# Reading a Helical Surface: A Binder for an RxLR Effector

Look first at the surface to be covered. The target is an RxLR effector protein from *Phytophthora parasitica*, and the sequence shown may be one domain of it. The patch under the binder is mostly helical, with greasy and aromatic side chains set among polar and charged ones. The binder is a small protein of 72 residues folded as three helices.

Structures and effects alike are calculated here, not measured at the bench, so whether any of these designs really binds is unknown.

Target sequence: MFSSSVSKAASKKYLRNSDIYDKMLPDNSKYLETLAVWKTQEYSIGKVERAMKKLDRDSDEITYITNGYKAFLESGNVRLK

Starting binder: QEIDEEEAELIKQFIEFLLQFNEEAVKRFKSEKLREIARSQYRFMKRLIKKPGSEENKRLFRRLLEILKENQ

Co-folded model of the target and the binder:
Amino acid sequence: MFSSSVSKAASKKYLRNSDIYDKMLPDNSKYLETLAVWKTQEYSIGKVERAMKKLDRDSDEITYITNGYKAFLESGNVRLK
Amino acid sequence: QEIDEEEAELIKQFIEFLLQFNEEAVKRFKSEKLREIARSQYRFMKRLIKKPGSEENKRLFRRLLEILKENQ
């Protein structure tokens, strides 16, 4: 399989868009769907955190999203064994 | 189309973990706006776990599982 070079620039451009966070925060299902998408793209928690900091997002928002993402990652790893 | 019982249990465990986190996060958040958001999510997730009920909840479960299964 070609490594596809899913470019780091593409993931940065996607994650460095406040629109993502503006839409996932007030929308309950979008919040969950977005976390799941990030998992399939294998974004690290750190990558998300850095992108949100670059956008100057509030620290509580960053905590709410990165901890939710951490829960998503941990749940998937344990159960799908 | 159909959801494996084991896979559905995975989603439920994830949501239950988020429920515990949201209870703690609301107490620590300084933004009233974010507190309201987290509380709304908490109520939503409790309904989602209790019973799929609506087609929207079932669709969300299927979509979450589809996304998770696409992972290499």
């Amino acid at each position: 399989m070609f490594s596809s070079s899913v470019s780091k620039a593409a993931s940065k451009k996607y994650l460095r868009n406040s629109d993502i966070y503006d839409k996932m925060l007030p929308d309950n299902s979008k919040y969950l769907e977005t976390l799941a998408v990030w998992k399939t793209q294998e974004y690290s928690i750190g990558k998300v955190e850095r992108a949100m900091k670059k956008l100057d997002r509030d620290s509580d928002e960053i905590t709410y999203i990165t901890n939710g993402y951490k829960a998503f990652l941990e749940s998937g790893n344990v159960r799908l064994k | 189309q159909e959801i494996d019982e084991e896979e559905a249990e995975l989603i439920k465990q994830f949501i239950e973990f988020l429920l515990q986190f949201n209870e703690e996060a609301v107490k620590r958040f300084k933004s009233e706006k974010l507190r309201e958001i987290a509380r709304s999510q908490y109520r939503f997730m409790k309904r989602l776990i209790k019973k799929p009920g609506s087609e929207e909840n079932k669709r969300l479960f299927r979509r979450l599982l589809e996304i998770l299964k696409e992972n290499q």

On the target, Y31, L32, L35, A36, A71 and F72 offer greasy or aromatic contact. N28, N67 and S75 are polar, E33, D60 and E61 are acidic, and K39 and R79 are basic. The binder's helix 1 lies along target residues 64 to 80, helix 2 runs near 24 to 31 and 60 to 64, and helix 3 covers 29 to 40. Each round changes the best design so far and is compared with it.

## 1. S31K

Q: Binder S31 sits in the loop between helices 1 and 2, where its backbone hydrogen-bonds to target D60. What happens when this small polar residue becomes a long, positively charged lysine?

A: The predicted effect is strongly negative, and the starting design stays the best. K31 has no reliably modelled position against the target. Opposite charges might have been expected to help near D60, so the contacts do not explain the size of the drop.

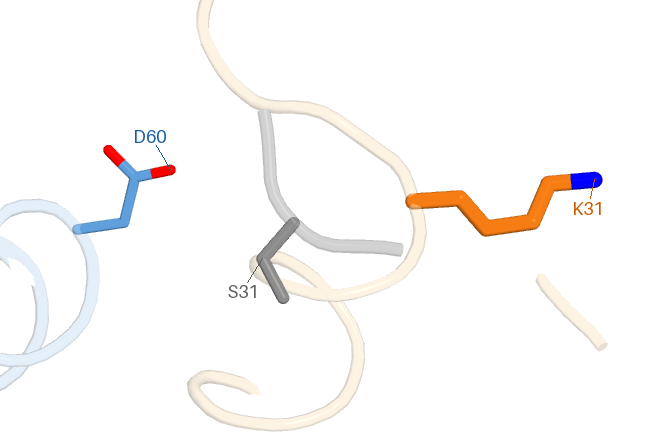
Close-up of S31K laid onto the earlier design's pose, with the old side chain gray, the new one orange and target residue D60 blue. Each close-up shows one of several predicted models, with close polar atoms joined by dashes; the text counts only contacts that most of the models share.

## 2. F44A + L68Q

Q: Two mutations arrive together. Binder F44, on helix 2, rests against target N28 and S29, while L68, on helix 3, lies against K39. What if the first shrinks to alanine and the second turns polar?

A: Together they have a large negative predicted effect, so the best design so far is unchanged. Neither new residue is placed with confidence. Both mutations give up greasy surface, which probably hurts, but the pair cannot say which loss matters more.

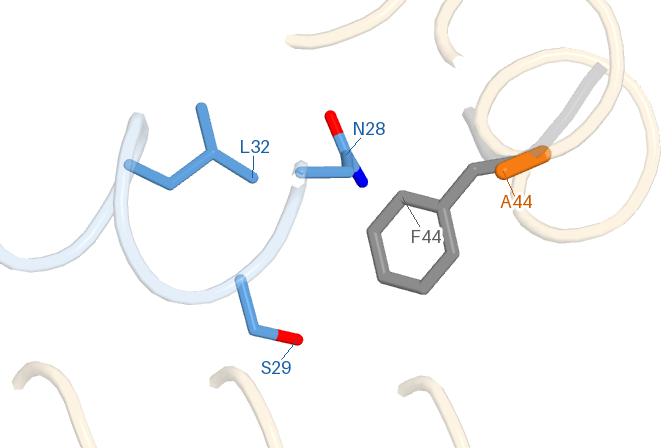
Close-up of F44A with target residues N28, S29 and L32.

## 3. L34A + L64Y

Q: Binder L34, on helix 2, touches target D60, E61 and Y64. L64, on helix 3, covers L32 and E33. How does the interface take a smaller residue at 34 and a larger, aromatic one at 64?

A: The predicted effect is negative, and neither mutation is kept. The model gives no dependable contacts for A34 or Y64. Alanine offers less greasy surface and tyrosine needs more room, so either could plausibly contribute.

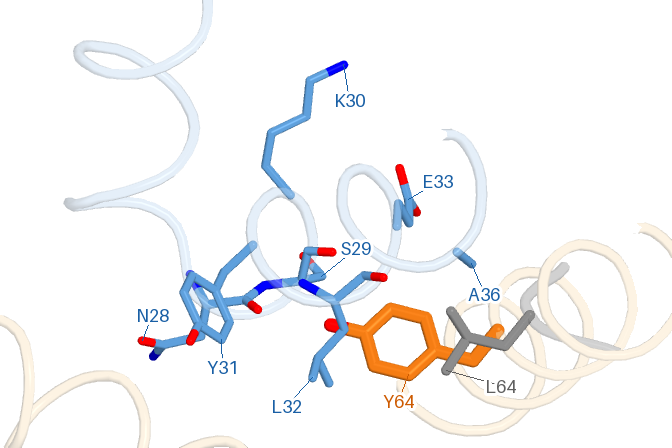
Close-up of L64Y laid onto the earlier design's pose, with target residues N28, S29, Y31, L32, E33 and A36 among those drawn.

## 4. F17G

Q: Binder F17, on helix 1, leans on target A71. Glycine has no side chain to do that job, and it tends to loosen helices. Is the trade worth making?

A: Here the predicted effect is positive, and F17G is carried forward as the best design so far. The backbone of G17 now hydrogen-bonds to target S75. Nearby, F14 gains K39 but gives up S75, and L18 adds Y31 and L35. The loop's backbone bonds from K30 and S31 to D60 disappear. A likely reason is size: without the bulky ring, the neighbors have more room to settle against the target.

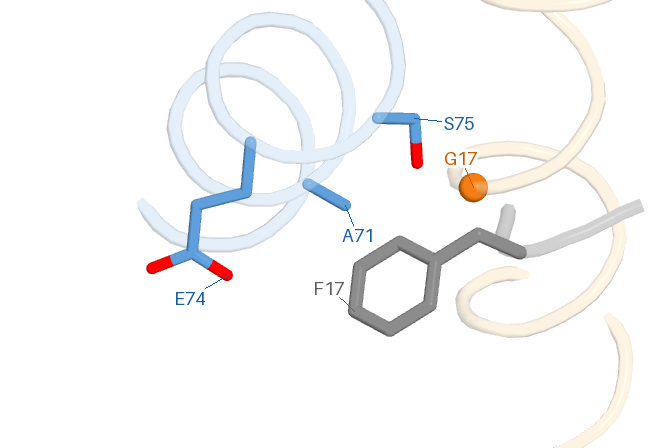
Close-up of F17G with target residues A71, E74 and S75.

## 5. F21N + L60W

Q: In this design, binder F21 on helix 1 touches target Y64, N67 and G68, and L60 on helix 3 meets S29. What would a small polar asparagine at 21 and a bulky tryptophan at 60 do?

A: The pair brings a large negative predicted effect and is dropped. Neither N21 nor W60 can be placed reliably. Losing an aromatic ring at 21 is a plausible cause, though the added bulk at 60 may share the blame.

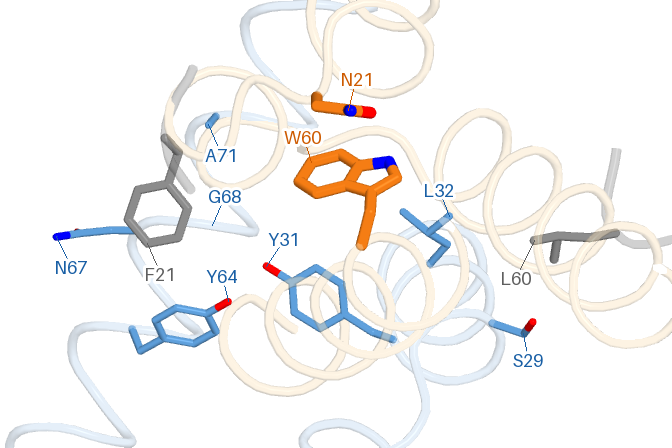
Close-up of F21N and L60W laid onto the earlier design's pose, with target residues S29, Y31, L32, Y64, N67, G68 and A71.

## 6. Q41I

Q: Binder Q41, on helix 2, lies against target Y31 and Y64 and also hydrogen-bonds to Y64. Could a purely greasy isoleucine serve better between two aromatic residues?

A: No gain is predicted; the effect is negative, and by a wide margin. The best design so far keeps its glutamine. I41 has no trustworthy modelled contacts. Its side chain cannot hydrogen-bond, which probably counts against it here.

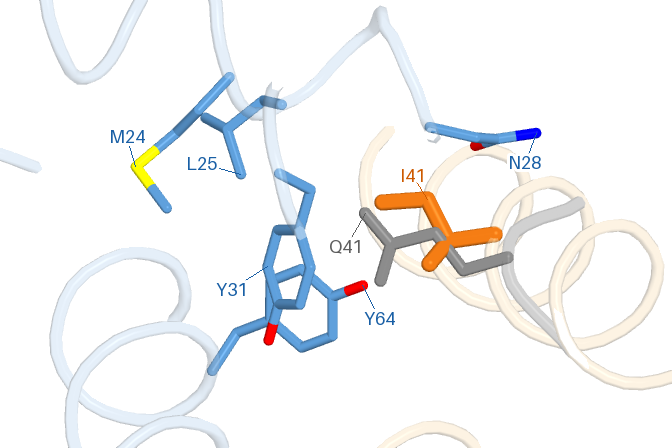
Close-up of Q41I with target residues M24, L25, N28, Y31 and Y64.

## 7. G17Q + S40I

Q: Binder G17 offers its backbone to target S75, and S40, on helix 2, hydrogen-bonds to N28. What follows when 17 regains a side chain, this time a polar one, and 40 becomes greasy?

A: A heavily negative predicted effect follows, and both mutations are set aside. Q17 has only marginal contact with A71 and S75, as does I40 with N28. Q13 loses R79, F14 loses K39 and L18 loses F72, while K30's backbone bond to D60 returns and Q41 reaches N28. Bulk at 17 may crowd the helix, but the two mutations are not separated.

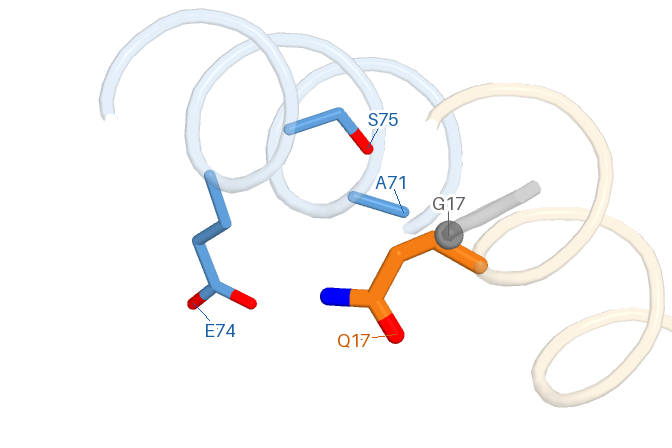
Close-up of G17Q with target residues A71, E74 and S75.

## 8. I67V

Q: Binder I67, on helix 3, covers target A36 and V37, and its backbone hydrogen-bonds to T40. Valine is just as greasy but one carbon smaller. Does so little matter?

A: It seems to, since the predicted effect is negative and I67 stays. V67 keeps only A36. Farther off, Q13 loses R79, L18 loses Y31 and A25 loses Y64, though Q41 gains N28. The smaller side chain probably fills this spot less well.

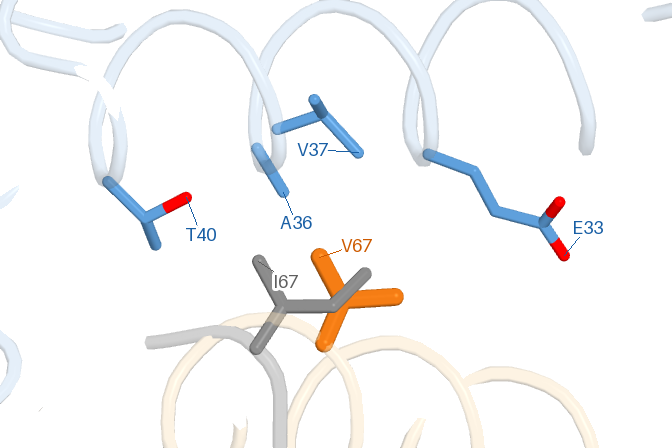
Close-up of I67V with target residues E33, A36, V37 and T40.

## 9. Q41R

Q: Back to binder position 41, where glutamine touches target Y31 and Y64 and hydrogen-bonds to the latter. What might a longer, positively charged arginine find there?

A: The predicted effect is positive, making this the best design so far. The R41 side chain hydrogen-bonds to the backbone of M24 and L25 and to N28 and Y64, while still lying against Y31. L34 lets go of E61. Arginine's length and greater capacity for hydrogen bonds are the likely advantage.

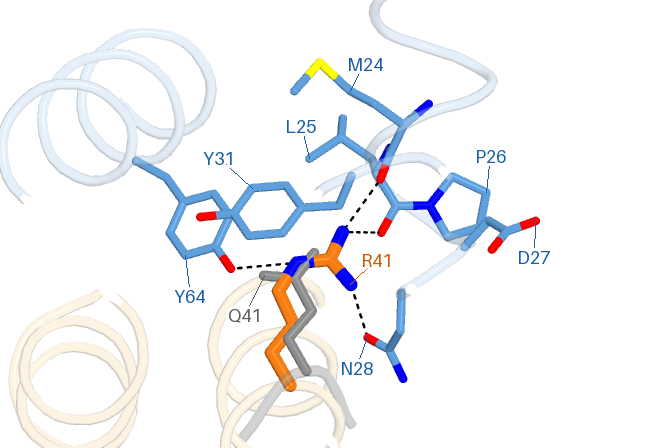
Close-up of Q41R with target residues M24, L25, N28, Y31 and Y64 among those drawn.

## 10. F21Y

Q: Binder F21 now touches target Y64, N67, G68 and A71. Tyrosine keeps the ring and adds a hydroxyl group. Is that a harmless addition?

A: Not by this prediction, whose effect is negative; phenylalanine remains. Y21 still meets Y64, N67 and G68 but loses A71. The hydroxyl makes the ring more polar, and no new hydrogen bond appears in return, which may be the cost.

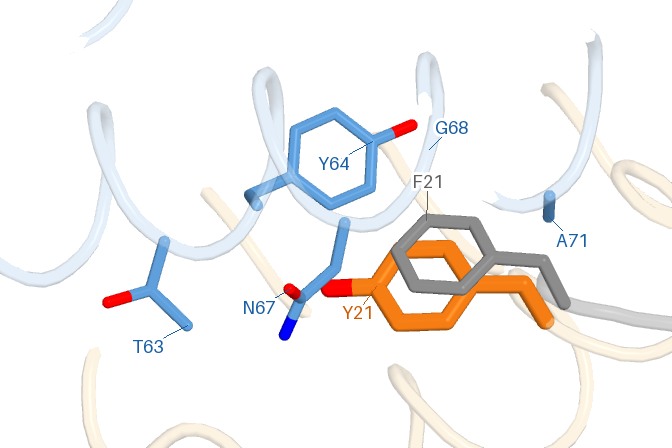
Close-up of F21Y with target residues T63, Y64, N67, G68 and A71.

## 11. F14R + L18F

Q: On helix 1, binder F14 meets target K39, F72 and G76, while L18 meets Y31, L35, G68 and F72. What if the first becomes a charged arginine and the second a larger aromatic?

A: The predicted effect is negative and large, so the pair is not kept. Yet contacts are plentiful. R14 touches K39, F72, S75 and G76, its side chain bonds to the backbone of F72, and its own backbone bonds to S75. F18 touches Y31, L35, G68 and A71. However, R14 sits near K39, and two positive charges repel, a likely penalty. The part played by L18F stays unknown.

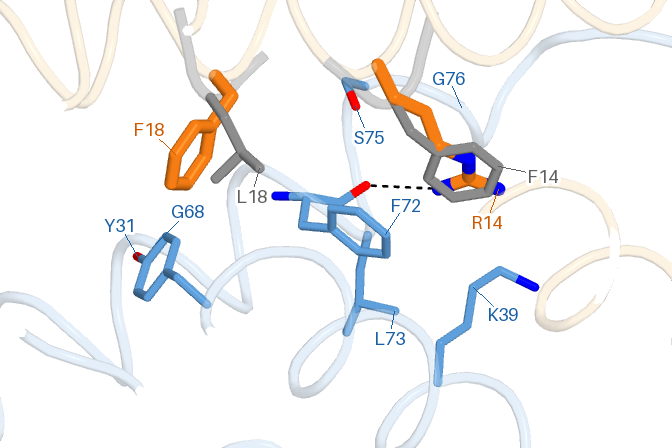
Close-up of L18F and F14R with target residues Y31, K39, G68, F72, S75 and G76 among those drawn.

## 12. L18V + M45L

Q: Binder L18 again faces target Y31, L35, G68 and F72, and M45, on helix 2, touches Y31. Now 18 becomes a smaller valine and 45 a leucine. Which way does the design move?

A: It moves forward: the predicted effect is positive, and both mutations enter the best design so far. V18 keeps Y31 and F72, while L45 shifts to L32. F21 loses A71, and S40 loses its bond to N28. With fewer contacts listed overall, they do not explain the gain, and credit belongs to the pair.

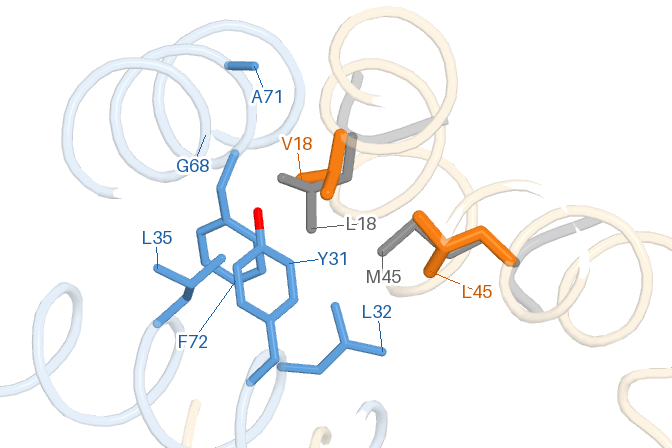
Close-up of L18V and M45L with target residues Y31, L32, L35, G68, A71 and F72.

## 13. F21E + A25Q

Q: Binder F21 lies against target Y64, N67 and G68, and A25, one helical turn on, touches Y64. Might an acidic residue and a longer polar one find hydrogen bonds here?

A: They do find them, yet the predicted effect is strongly negative and the design is left as it was. E21 bonds to N67 and also touches A71; the Q25 side chain bonds to the backbone of Y64. R41 loses its bond to the backbone of M24. Replacing a greasy ring with a charge probably costs more than one hydrogen bond returns, though A25Q may contribute too.

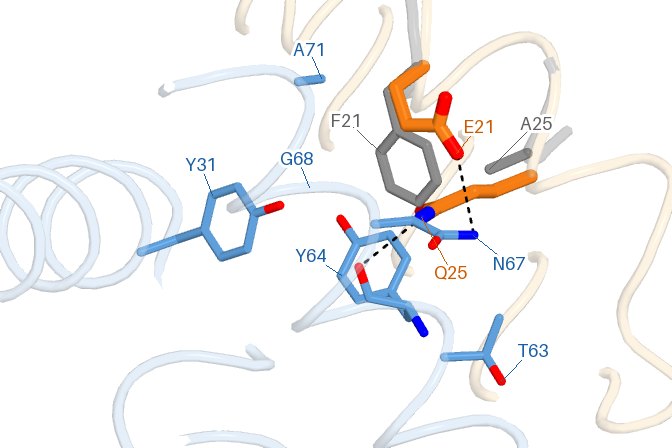
Close-up of F21E and A25Q with target residues Y31, T63, Y64, N67, G68 and A71.

## 14. A25Q + K33R

Q: A25Q returns with a new partner. Binder A25 touches target Y64, while K33, at the start of helix 2, has no lasting contact. Can arginine at 33 make itself useful?

A: R33 does form a salt bridge with E61, but the combined predicted effect is still negative, and greatly so. Neither mutation is adopted. Q25 holds no stable contact, L34 loses Y64, and R41 again loses the backbone of M24. One added salt bridge is evidently not enough to rescue this pair.

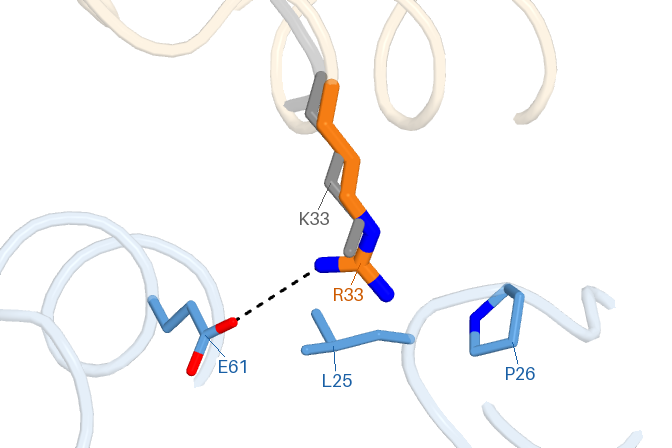
Close-up of K33R with target residues L25, P26 and E61.

## 15. R41F

Q: Binder R41 bonds through its side chain to the backbone of target M24 and L25 and to N28 and Y64, and it lies against Y31. Would an aromatic ring suit this neighborhood as well?

A: The predicted effect is negative by a large amount, and arginine stays. F41 does cover N28, Y31, L32 and Y64, but its side chain cannot hydrogen-bond, the likeliest reason for the loss. Elsewhere, Q13 loses R79, G17 loses S75 and V18 loses Y31.

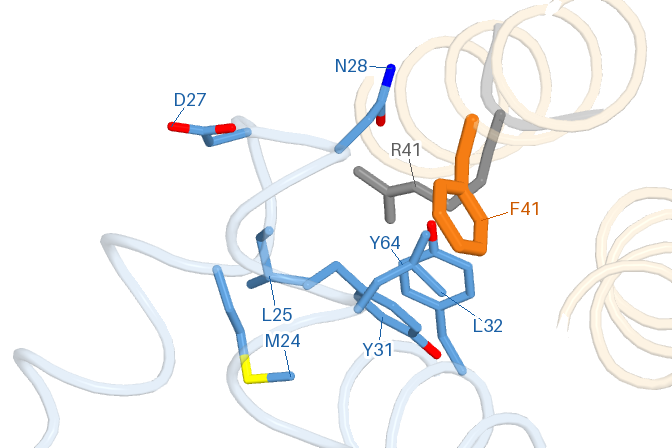
Close-up of R41F with target residues M24, L25, N28, Y31, L32 and Y64 among those drawn.

## 16. A25Q

Q: Now A25Q stands alone. Binder A25 contributes a small greasy contact with target Y64. How much can one such residue matter?

A: A great deal, it appears: the predicted effect is strongly negative, and the alanine is retained. Q25 keeps no lasting contact with the target. Its larger, polar side chain probably suits this spot poorly. The result also shows that A25Q alone is enough for a large predicted loss, without clearing its earlier partners, F21E and K33R.

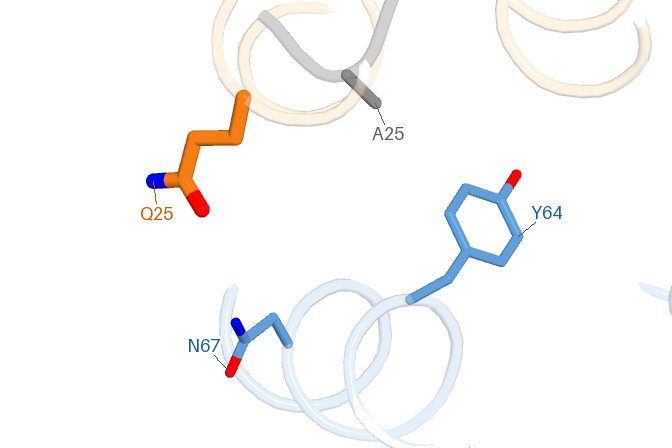
Close-up of A25Q with target residues Y64 and N67.

## The design that remains

The overall best carries F17G, Q41R, L18V and M45L, and its predicted improvement over the start is large.

Final binder: QEIDEEEAELIKQFIEGVLQFNEEAVKRFKSEKLREIARSRYRFLKRLIKKPGSEENKRLFRRLLEILKENQ

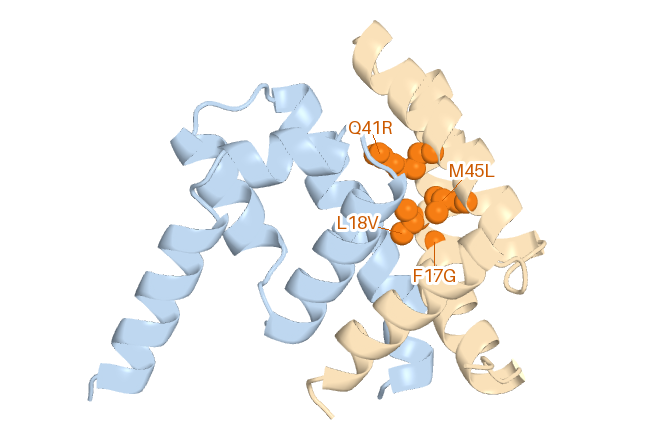
The whole final complex, with the target pale blue, the binder pale orange and the side chains that differ from the start as orange spheres.

## What does this target want from a binder?

Along helix 1, the predictions favor a greasy ring at 21, against Y64, N67 and G68: asparagine, tyrosine and glutamate all fare worse, though only tyrosine was tried alone. Keep 25 small, as alanine. At 17, glycine beats phenylalanine, and glutamine fails in a pair. Phenylalanine is the safer choice at 14, where arginine would sit near K39. Valine at 18 is favored only together with leucine at 45.

On helix 2, position 41 wants length and hydrogen bonding. Arginine beats glutamine, while isoleucine and phenylalanine do poorly. Greasy residues at 34 and 44 look worth keeping, but their replacements were tested only in pairs.

On helix 3, isoleucine at 67 is preferred to valine. Leucines at 60, 64 and 68 are sensible to retain, with the same doubt about pairs. R63, which pairs with the acidic E33, was never varied.

What should be avoided? Lysine at loop position 31, polar replacements in greasy spots, and trust in any single new bond. The backbone bond from K30 to D60 reappears in several designs with large predicted losses, so it is no sign of success by itself.